# Side-chain changes in a nanobody designed against a Marivivens monooxygenase

The target is an antibiotic biosynthesis monooxygenase from Marivivens, possibly a single domain of it. The site comprises a helix, the strand that follows it and nearby loops.

Target sequence: MYKFIISIDCLPGTRGKILERAPEAQAATRAEEGCIQYDFFACTDKPDRLVFVETGVDQAAHDFHMEQQHTKDFIAYHEQFNEKLVFETINVASGE

Starting nanobody (VHH) sequence: QVQLVESGGGLVQAGGSLRLSCAASGRTLDEHINGWFRQAPGKERDIVAAIYEWLGVTYYADSVKGRFTISRDNAKNTVYLQMNSLKPEDTAVYYCNAKLYEDDGSEMYTSWGQGTQVTVSS

Structure prediction before any mutation:
């Protein structure tokens, strides 16, 4: 299992442009067999800040996700509106 | 850090062409997205085109598709925007940018050029 938290500070006034495409990105990614979570969150009091959480079953699932055209297109789209991005790898202990 | 310097702007008649250049110094551009944005008077800075070389992806705003082409010359650390069939609506200050990752890959920052004016007369 992998979990990433991606925090984005958007260029002023551009968070809405990313969020308009988020439902499409969520639907396409959640349809991938190895996807557990792919959720976007808007910061309630910082209008240019958003976070998304990626959780998947293993590295092969993440590699597959990164190879999909919808993933490449969405990355190319949203990164142009990013002022700063922080990528955090979350180590999730296996319960059993 | 990277320094970005745009050039190639100017005055051109509608239907004409310009090629913008964005020269980078400092870090290389090989693995960073380079985008072009524009800002018309009284409007916010808006996306024009971006190139994401390691993914093999190029993005264009709908308003410029088929008319503009973004490209990179890694040997010269330069990104280009070829603008054909220019319209008065394309009048703006054009900015290039680069996405810079920290060595450990945990953070990305955007660096901007100073901008170059493009004016398209009718």
């Amino acid at each position: 299992m992998y979990k990433f938290i991606i925090s984005i500070d958007c260029l002023p006034g551009t968070r809405g442009k990313i969020l308009e495409r988020a439902p499409e990105a969520q639907a396409a990614t959640r349809a991938e067999e190895g996807c557990i979570q792919y959720d976007f969150f808007a910061c309630t009091d910082k209008p240019d800040r958003l976070v998304f959480v990626e959780t998947g079953v293993d590295q092969a699932a993440h590699d597959f996700h990164m190879e999909q055209q919808h993933t490449k297109d969405f990355i190319a789209y949203h990164e142009q509106f990013n002022e700063k991005l922080v990528f955090e790898t979350i180590n999730v202990a296996s319960g059993e | 850090q990277v320094q970005l310097v745009e050039s190639g702007g100017g005055l051109v008649q509608a239907g004409g062409s310009l090629r913008l250049s964005c020269a980078a110094s400092g870090r290389t551009l090989d693995e960073h997205i380079n985008g072009w944005f524009r800002q018309a008077p009284g409007k916010e800075r808006d996306i024009v085109a971006a190139i994401y070389e390691w993914l093999g992806v190029t993005y264009y705003a709908d308003s410029v598709k088929g008319r503009f082409t973004i490209s990179r010359d890694n040997a010269k650390n330069t990104v280009y925007l070829q603008m054909n069939s220019l319209k008065p609506e394309d009048t703006a200050v054009y900015y290039c940018n680069a996405k810079l990752y920290e060595d450990d890959g945990s953070e990305m920052y955007t660096s901007w050029g100073q901008g170059t004016q493009v004016t398209v007369s009718s």

Numbering is sequential along each chain and follows no antibody scheme. All structures and binding effects described here are computed predictions, not experimental findings.

In the starting design, the first lead, CDR2 lies against the target helix from Lys72 to Gln80. CDR3 pairs with the target strand from Glu83 to Phe87, and framework residues cover target Leu11, Gln80 and Phe81. All mutations are in the binder.

## CDR3 along the target strand

Round 1 introduces S106K, and modelled binding moves neither up nor down relative to the current lead. Serine and lysine both make a main-chain hydrogen bond with target Phe87. Lysine also rests against that residue, without evident benefit, so Ser106 stays.

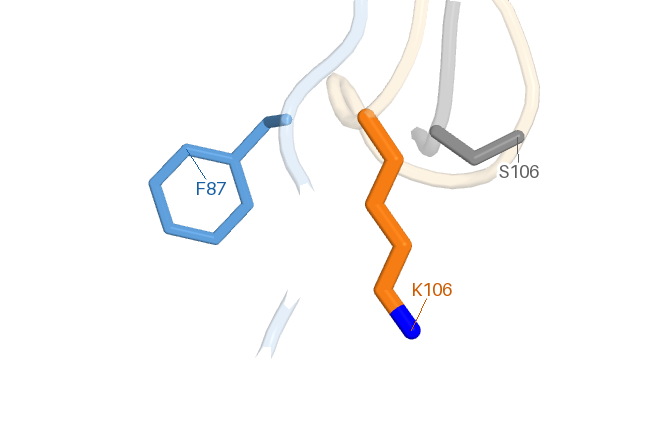
S106K beside target Phe87, with the old side chain in gray, the new one in orange and the target in blue. These views use one predicted model apiece and draw its polar contacts as dashes; some don't hold up in repeat predictions, and the text doesn't count them.

Round 2 assesses E107K, and the variant is predicted to bind less strongly than the current lead. Binder Glu107 lies against target Val86, whereas the lysine variant cannot be placed reliably. Repulsion from nearby target Lys84 is a plausible cause.

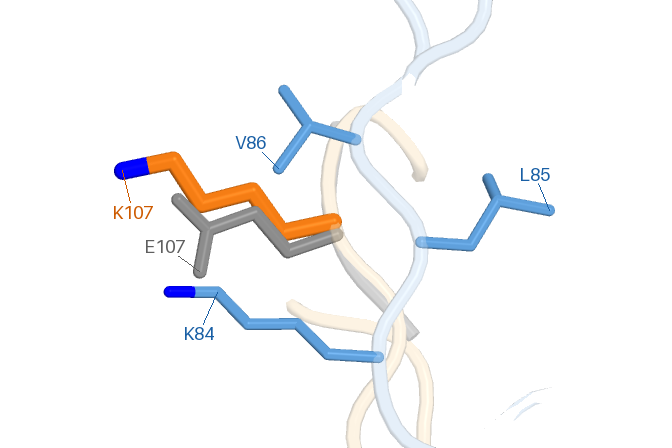
E107K with target Lys84, Leu85 and Val86.

In round 3, S106T weakens predicted binding. The lead's backbone bond to target Phe87 gives way to an uncertain binding mode. Since the longer lysine is tolerated here, the difficulty may be threonine's branching close to the backbone.

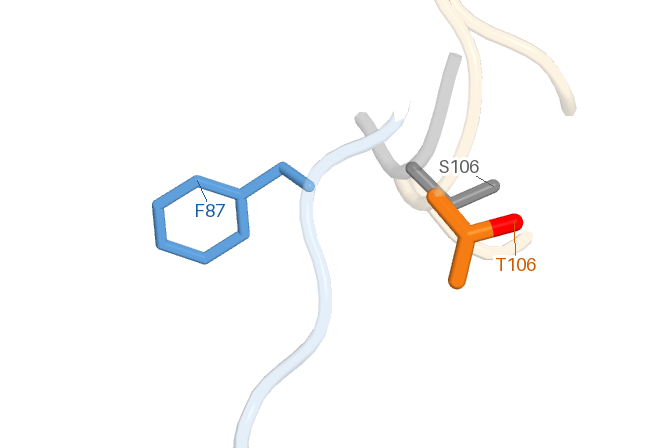
S106T next to target Phe87.

## The helix face and adjoining strand

Round 4 combines Y52F, L55E and S106I, a set computed to be unfavorable. In the lead, binder Tyr52 touches target Ala76, Leu55 touches target Lys72 and Ile75, and Ser106 pairs with target Phe87. The variant has no dependable pose. A charge placed against the nonpolar target Ile75, or branching at binder position 106, could contribute, but neither is isolated.

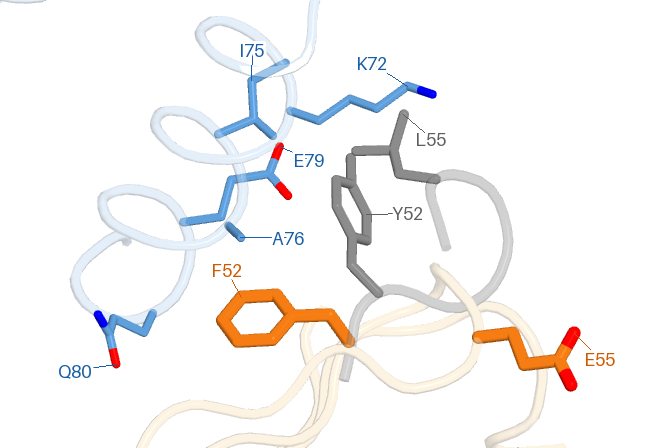
Y52F and L55E with target Lys72, Ile75, Ala76, Glu79 and Gln80.

Round 5 places L55F, V57A and Y101F on the binder, and predicted binding is down against the current lead. The lead's Leu55 and Val57 sit on the helix, and its Tyr101 hydrogen-bonds to target Glu79. The mutations reshape the helix contacts and remove the tyrosine hydroxyl, but without a reliable pose their shares in the loss are unknown.

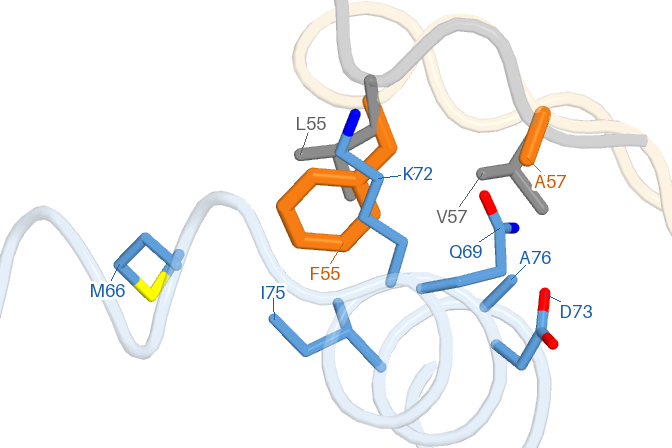
L55F and V57A, overlaid on the earlier design's pose, near target Lys72, Asp73, Ile75 and Ala76.

After M108L in round 6, modelled binding stays about level with the current lead, which is retained. Binder Met108 lies against target Asn82 and Leu85 and pairs with the latter's backbone. The variant docks differently, with no persistent contact from Leu108, so the similar outcome does not show that leucine fills methionine's role.

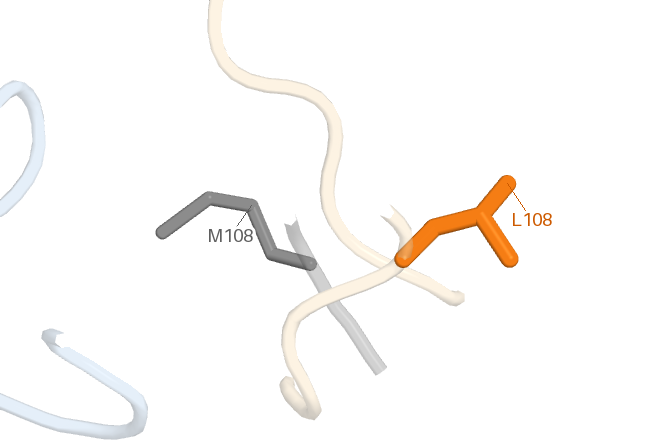
M108L, with the previous binder overlaid on the new pose and no target residue near enough to draw.

Round 7 assesses Y52H, and the variant is predicted to bind more strongly than the current lead. Histidine keeps tyrosine's contact with target Ala76, while binder Lys99 gains contact with target Gln80. The smaller polar ring may let the binder settle better against the helix. Y52H is carried forward.

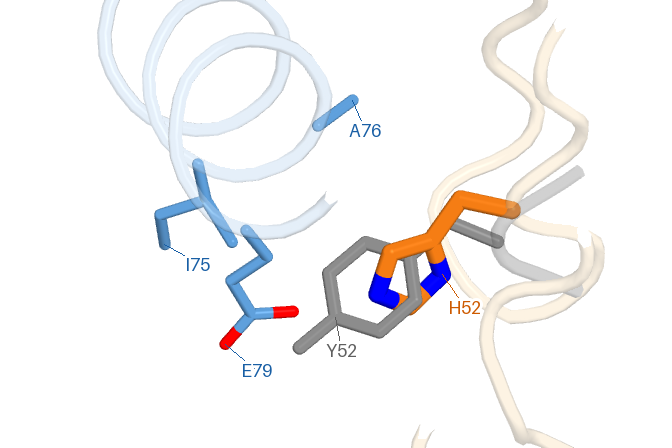
Y52H facing target Ile75, Ala76 and Glu79.

In round 8, V57I has no appreciable effect on predicted binding and is not kept. Valine rests on target Ala76, whereas isoleucine only grazes target Asp73 and Ala76. The added carbon appears to find little further surface to cover.

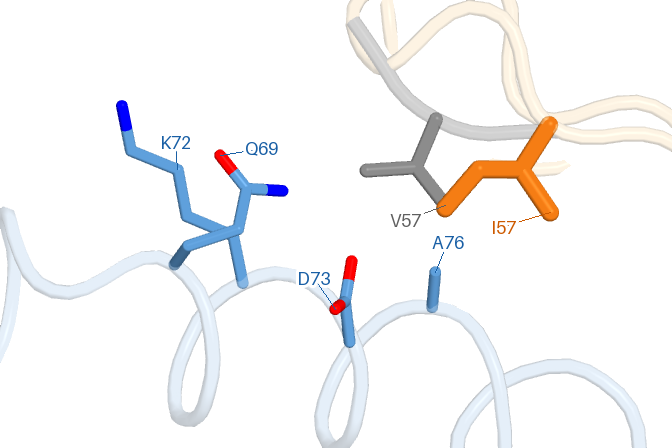
V57I with target Gln69, Lys72, Asp73 and Ala76.

## CDR3 and CDR1 around the helix–strand junction

Round 9 introduces Y109F, which is computed to be neutral. Tyrosine only brushes target Glu83 and Lys84, and phenylalanine sits more firmly against that lysine. The hydroxyl seems dispensable, but the closer contact brings no gain, and the lead is unchanged.

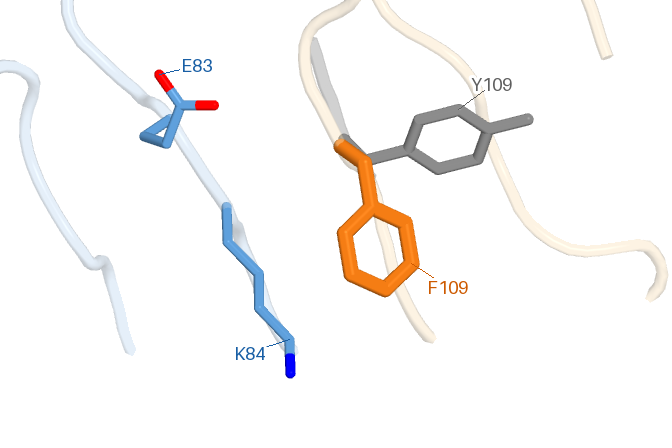
Y109F beside target Glu83 and Lys84.

Round 10 places Y101W on the binder, and predicted binding is up against the current lead. Tyrosine's hydrogen bond to target Glu79 is exchanged for packing against target Leu85. Covering a nonpolar side chain with the broad indole is plausibly worth more than a polar bond for which water competes. Trp101 joins the lead.

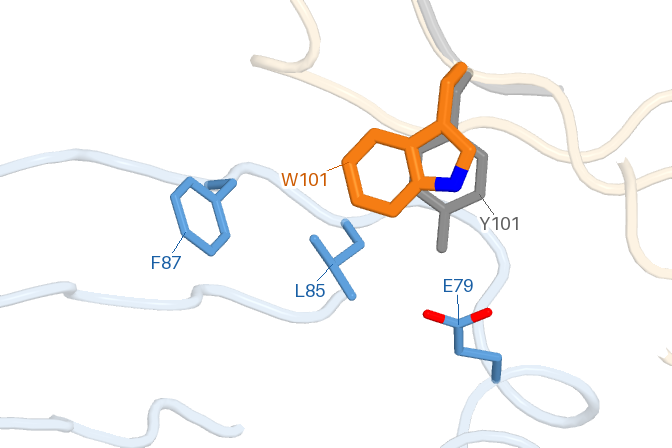
Y101W with target Glu79, Leu85 and Phe87.

After I33L, V57I and Y109T in round 11, modelled binding moves upward, and all three are carried forward. In CDR1, Leu33 keeps isoleucine's contact with target Glu79 and also reaches target Gln80. Binder position 57 still rests on target Ala76, and position 109 remains marginal. Elsewhere, binder His52 gains a hydrogen bond to target Glu79, and Glu107 gains contact with target Lys84. The wider reach of Leu33 is suggestive, but no single mutation can be credited.

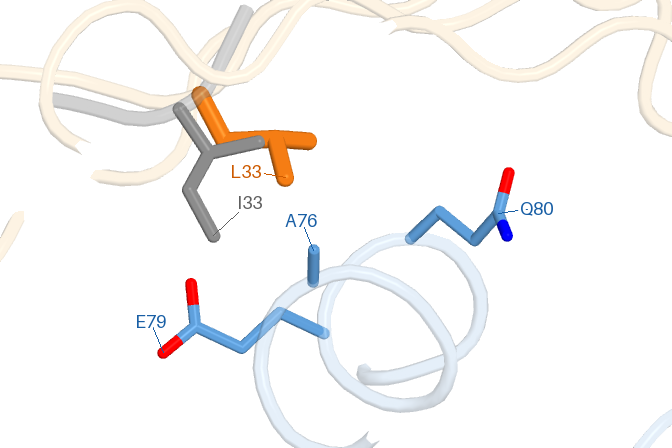
I33L facing target Ala76, Glu79 and Gln80.

Round 12 assesses E107I, and the variant is predicted to bind about as strongly as the current lead. Glutamate, which is retained, touches target Val86 and forms a salt bridge with target Lys84. Isoleucine merely skims the same stretch. Together with E107K, this suggests that avoiding a positive charge here matters more than keeping the salt bridge.

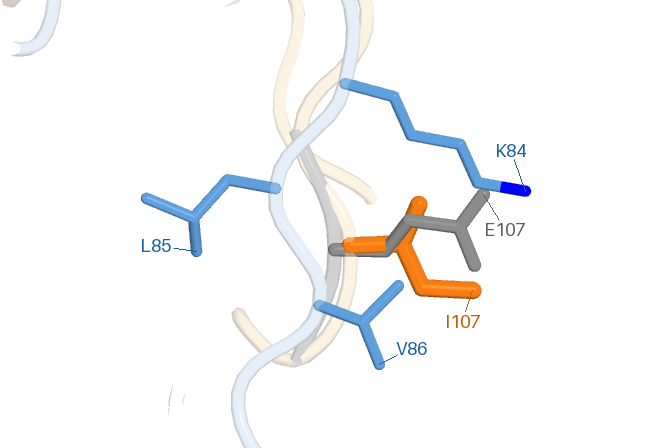
E107I along target Lys84, Leu85 and Val86.

## CDR2 and CDR3 across the site

In round 13, Y59S, K99Y and G105R together greatly weaken predicted binding, and no trustworthy pose emerges. In the lead, Tyr59 covers target Tyr77 and Gln80, Lys99 hydrogen-bonds to the backbone of target Glu79 and Asn82, and Gly105 scarcely reaches target Phe87. Lysine's ammonium group suits the exposed carbonyls at a helix end, so its loss is a likely cause, although the other mutations may contribute.

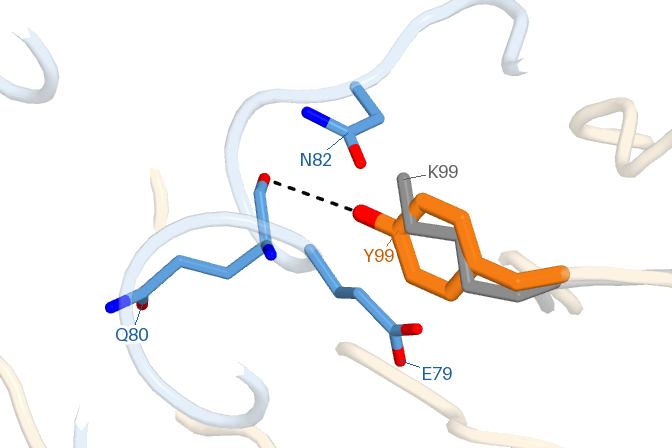
K99Y with target Glu79, Gln80 and Asn82.

Round 14 introduces Y59N, which is computed to be favorable and enters the lead. Asparagine gives up tyrosine's contact with target Tyr77 but keeps target Gln80. Binder Leu33 now reaches target Ala76, while Lys99 no longer lies against target Gln80. A smaller amide may let the binder reseat on the helix, though the contacts do not clearly explain the gain.

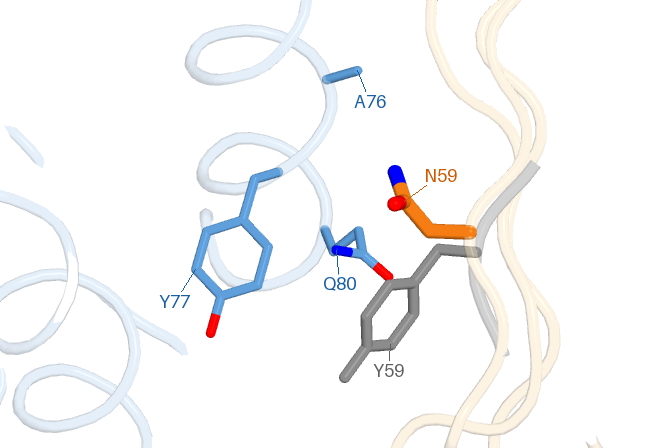
Y59N near target Ala76, Tyr77 and Gln80.

Round 15 places I57F on the binder, and predicted binding is down against the current lead. Isoleucine touches target Lys72 and Ala76, and phenylalanine only the latter. Binder Asn59 gains a hydrogen bond to target Gln80, and Lys99 gains contact with target Glu79 and Gln80. However, binder His52 loses its bond to target Glu79, Leu33 leaves target Ala76, and Leu55 leaves target Ile75. The bulky ring probably displaces its neighbors along the helix.

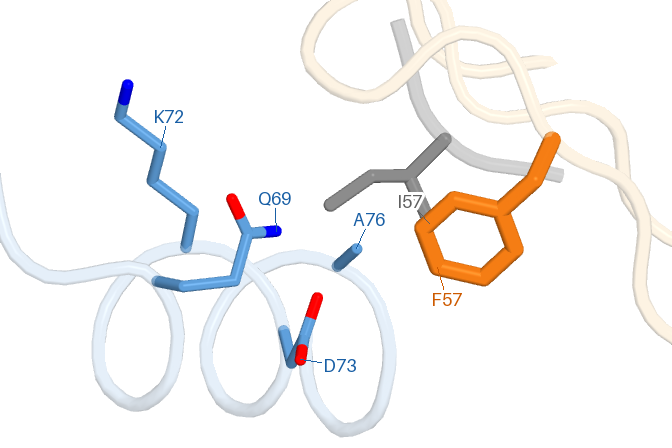
I57F with target Gln69, Lys72, Asp73 and Ala76.

After D103P, S106K and M108L in round 16, modelled binding moves sharply downward. Binder position 103 has no lasting target contact before or after. The backbone bonds to target Phe87 and Leu85 persist, and position 108 trades contact with target Asn82 for Glu79. These changes do not account for so large a loss. Proline may strain the loop, but it is not tested alone.

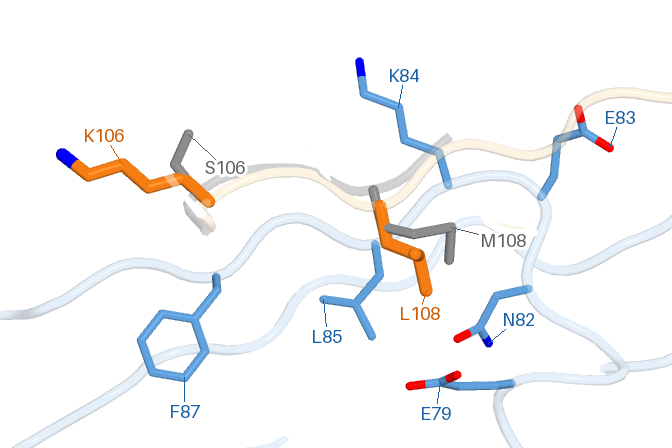
M108L and S106K with target Glu79, Asn82, Leu85 and Phe87.

Round 17 assesses N59Y, S106K and M108L, and the variant is predicted to bind far less strongly than the current lead. Binder Tyr59 regains target Tyr77, Lys99 regains target Gln80, and Leu33 loses target Ala76. Binder positions 106 and 108 behave as in round 16. Undoing Y59N probably explains part of the loss. Both rounds also share S106K and M108L, each neutral alone in the starting design, so these may be harmful together or in this later background.

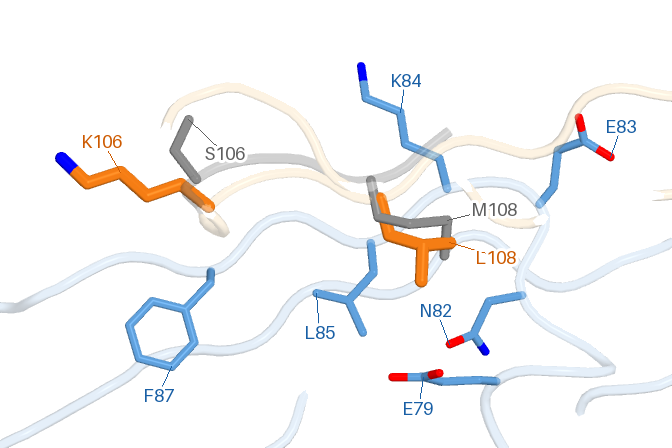
M108L and S106K beside target Glu79, Asn82, Glu83, Lys84, Leu85 and Phe87.

## The whole interface

The best design overall is the lead from round 14. It carries I33L, Y52H, V57I, Y59N, Y101W and Y109T, and is predicted to bind far better than the starting design, with a confidently modelled interface.

Final sequence: QVQLVESGGGLVQAGGSLRLSCAASGRTLDEHLNGWFRQAPGKERDIVAAIHEWLGITNYADSVKGRFTISRDNAKNTVYLQMNSLKPEDTAVYYCNAKLWEDDGSEMTTSWGQGTQVTVSS

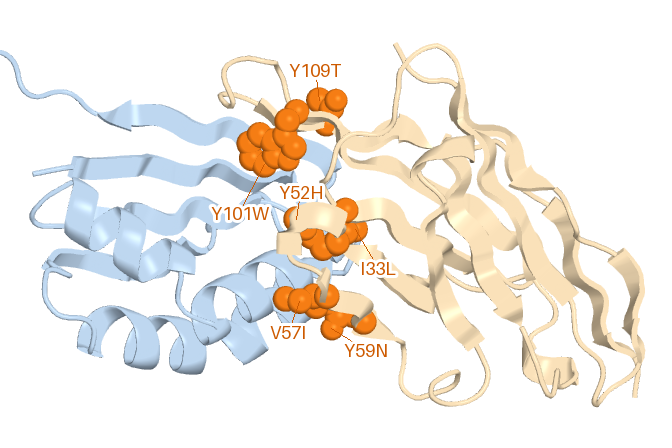
The final complex, with the target in pale blue, the binder in pale orange and side chains that differ from the start as orange spheres.

Against the target helix, the predictions favor moderately sized side chains. Aliphatic residues at binder positions 33, 55 and 57 surround target Ala76, while the compact polar His52 and Asn59 meet target Glu79 and Gln80, each faring better than tyrosine. At the helix end, the favored designs keep binder Lys99 bonded to the target backbone, and the hydrophobic framework residues Phe37, Ile47 and Trp112 cover target Leu11 and Phe81.

Along the strand, the predictions favor backbone pairing through binder Ser106, Met108 and Thr110, with tryptophan at 101 over target Leu85. Binder position 109 is permissive, and the salt bridge from 107 appears optional. The predictions disfavor lysine at 107, β-branching at 106 and phenylalanine at 57. On the less direct evidence of combined mutations, they also argue against replacing Lys99 or pairing S106K with M108L.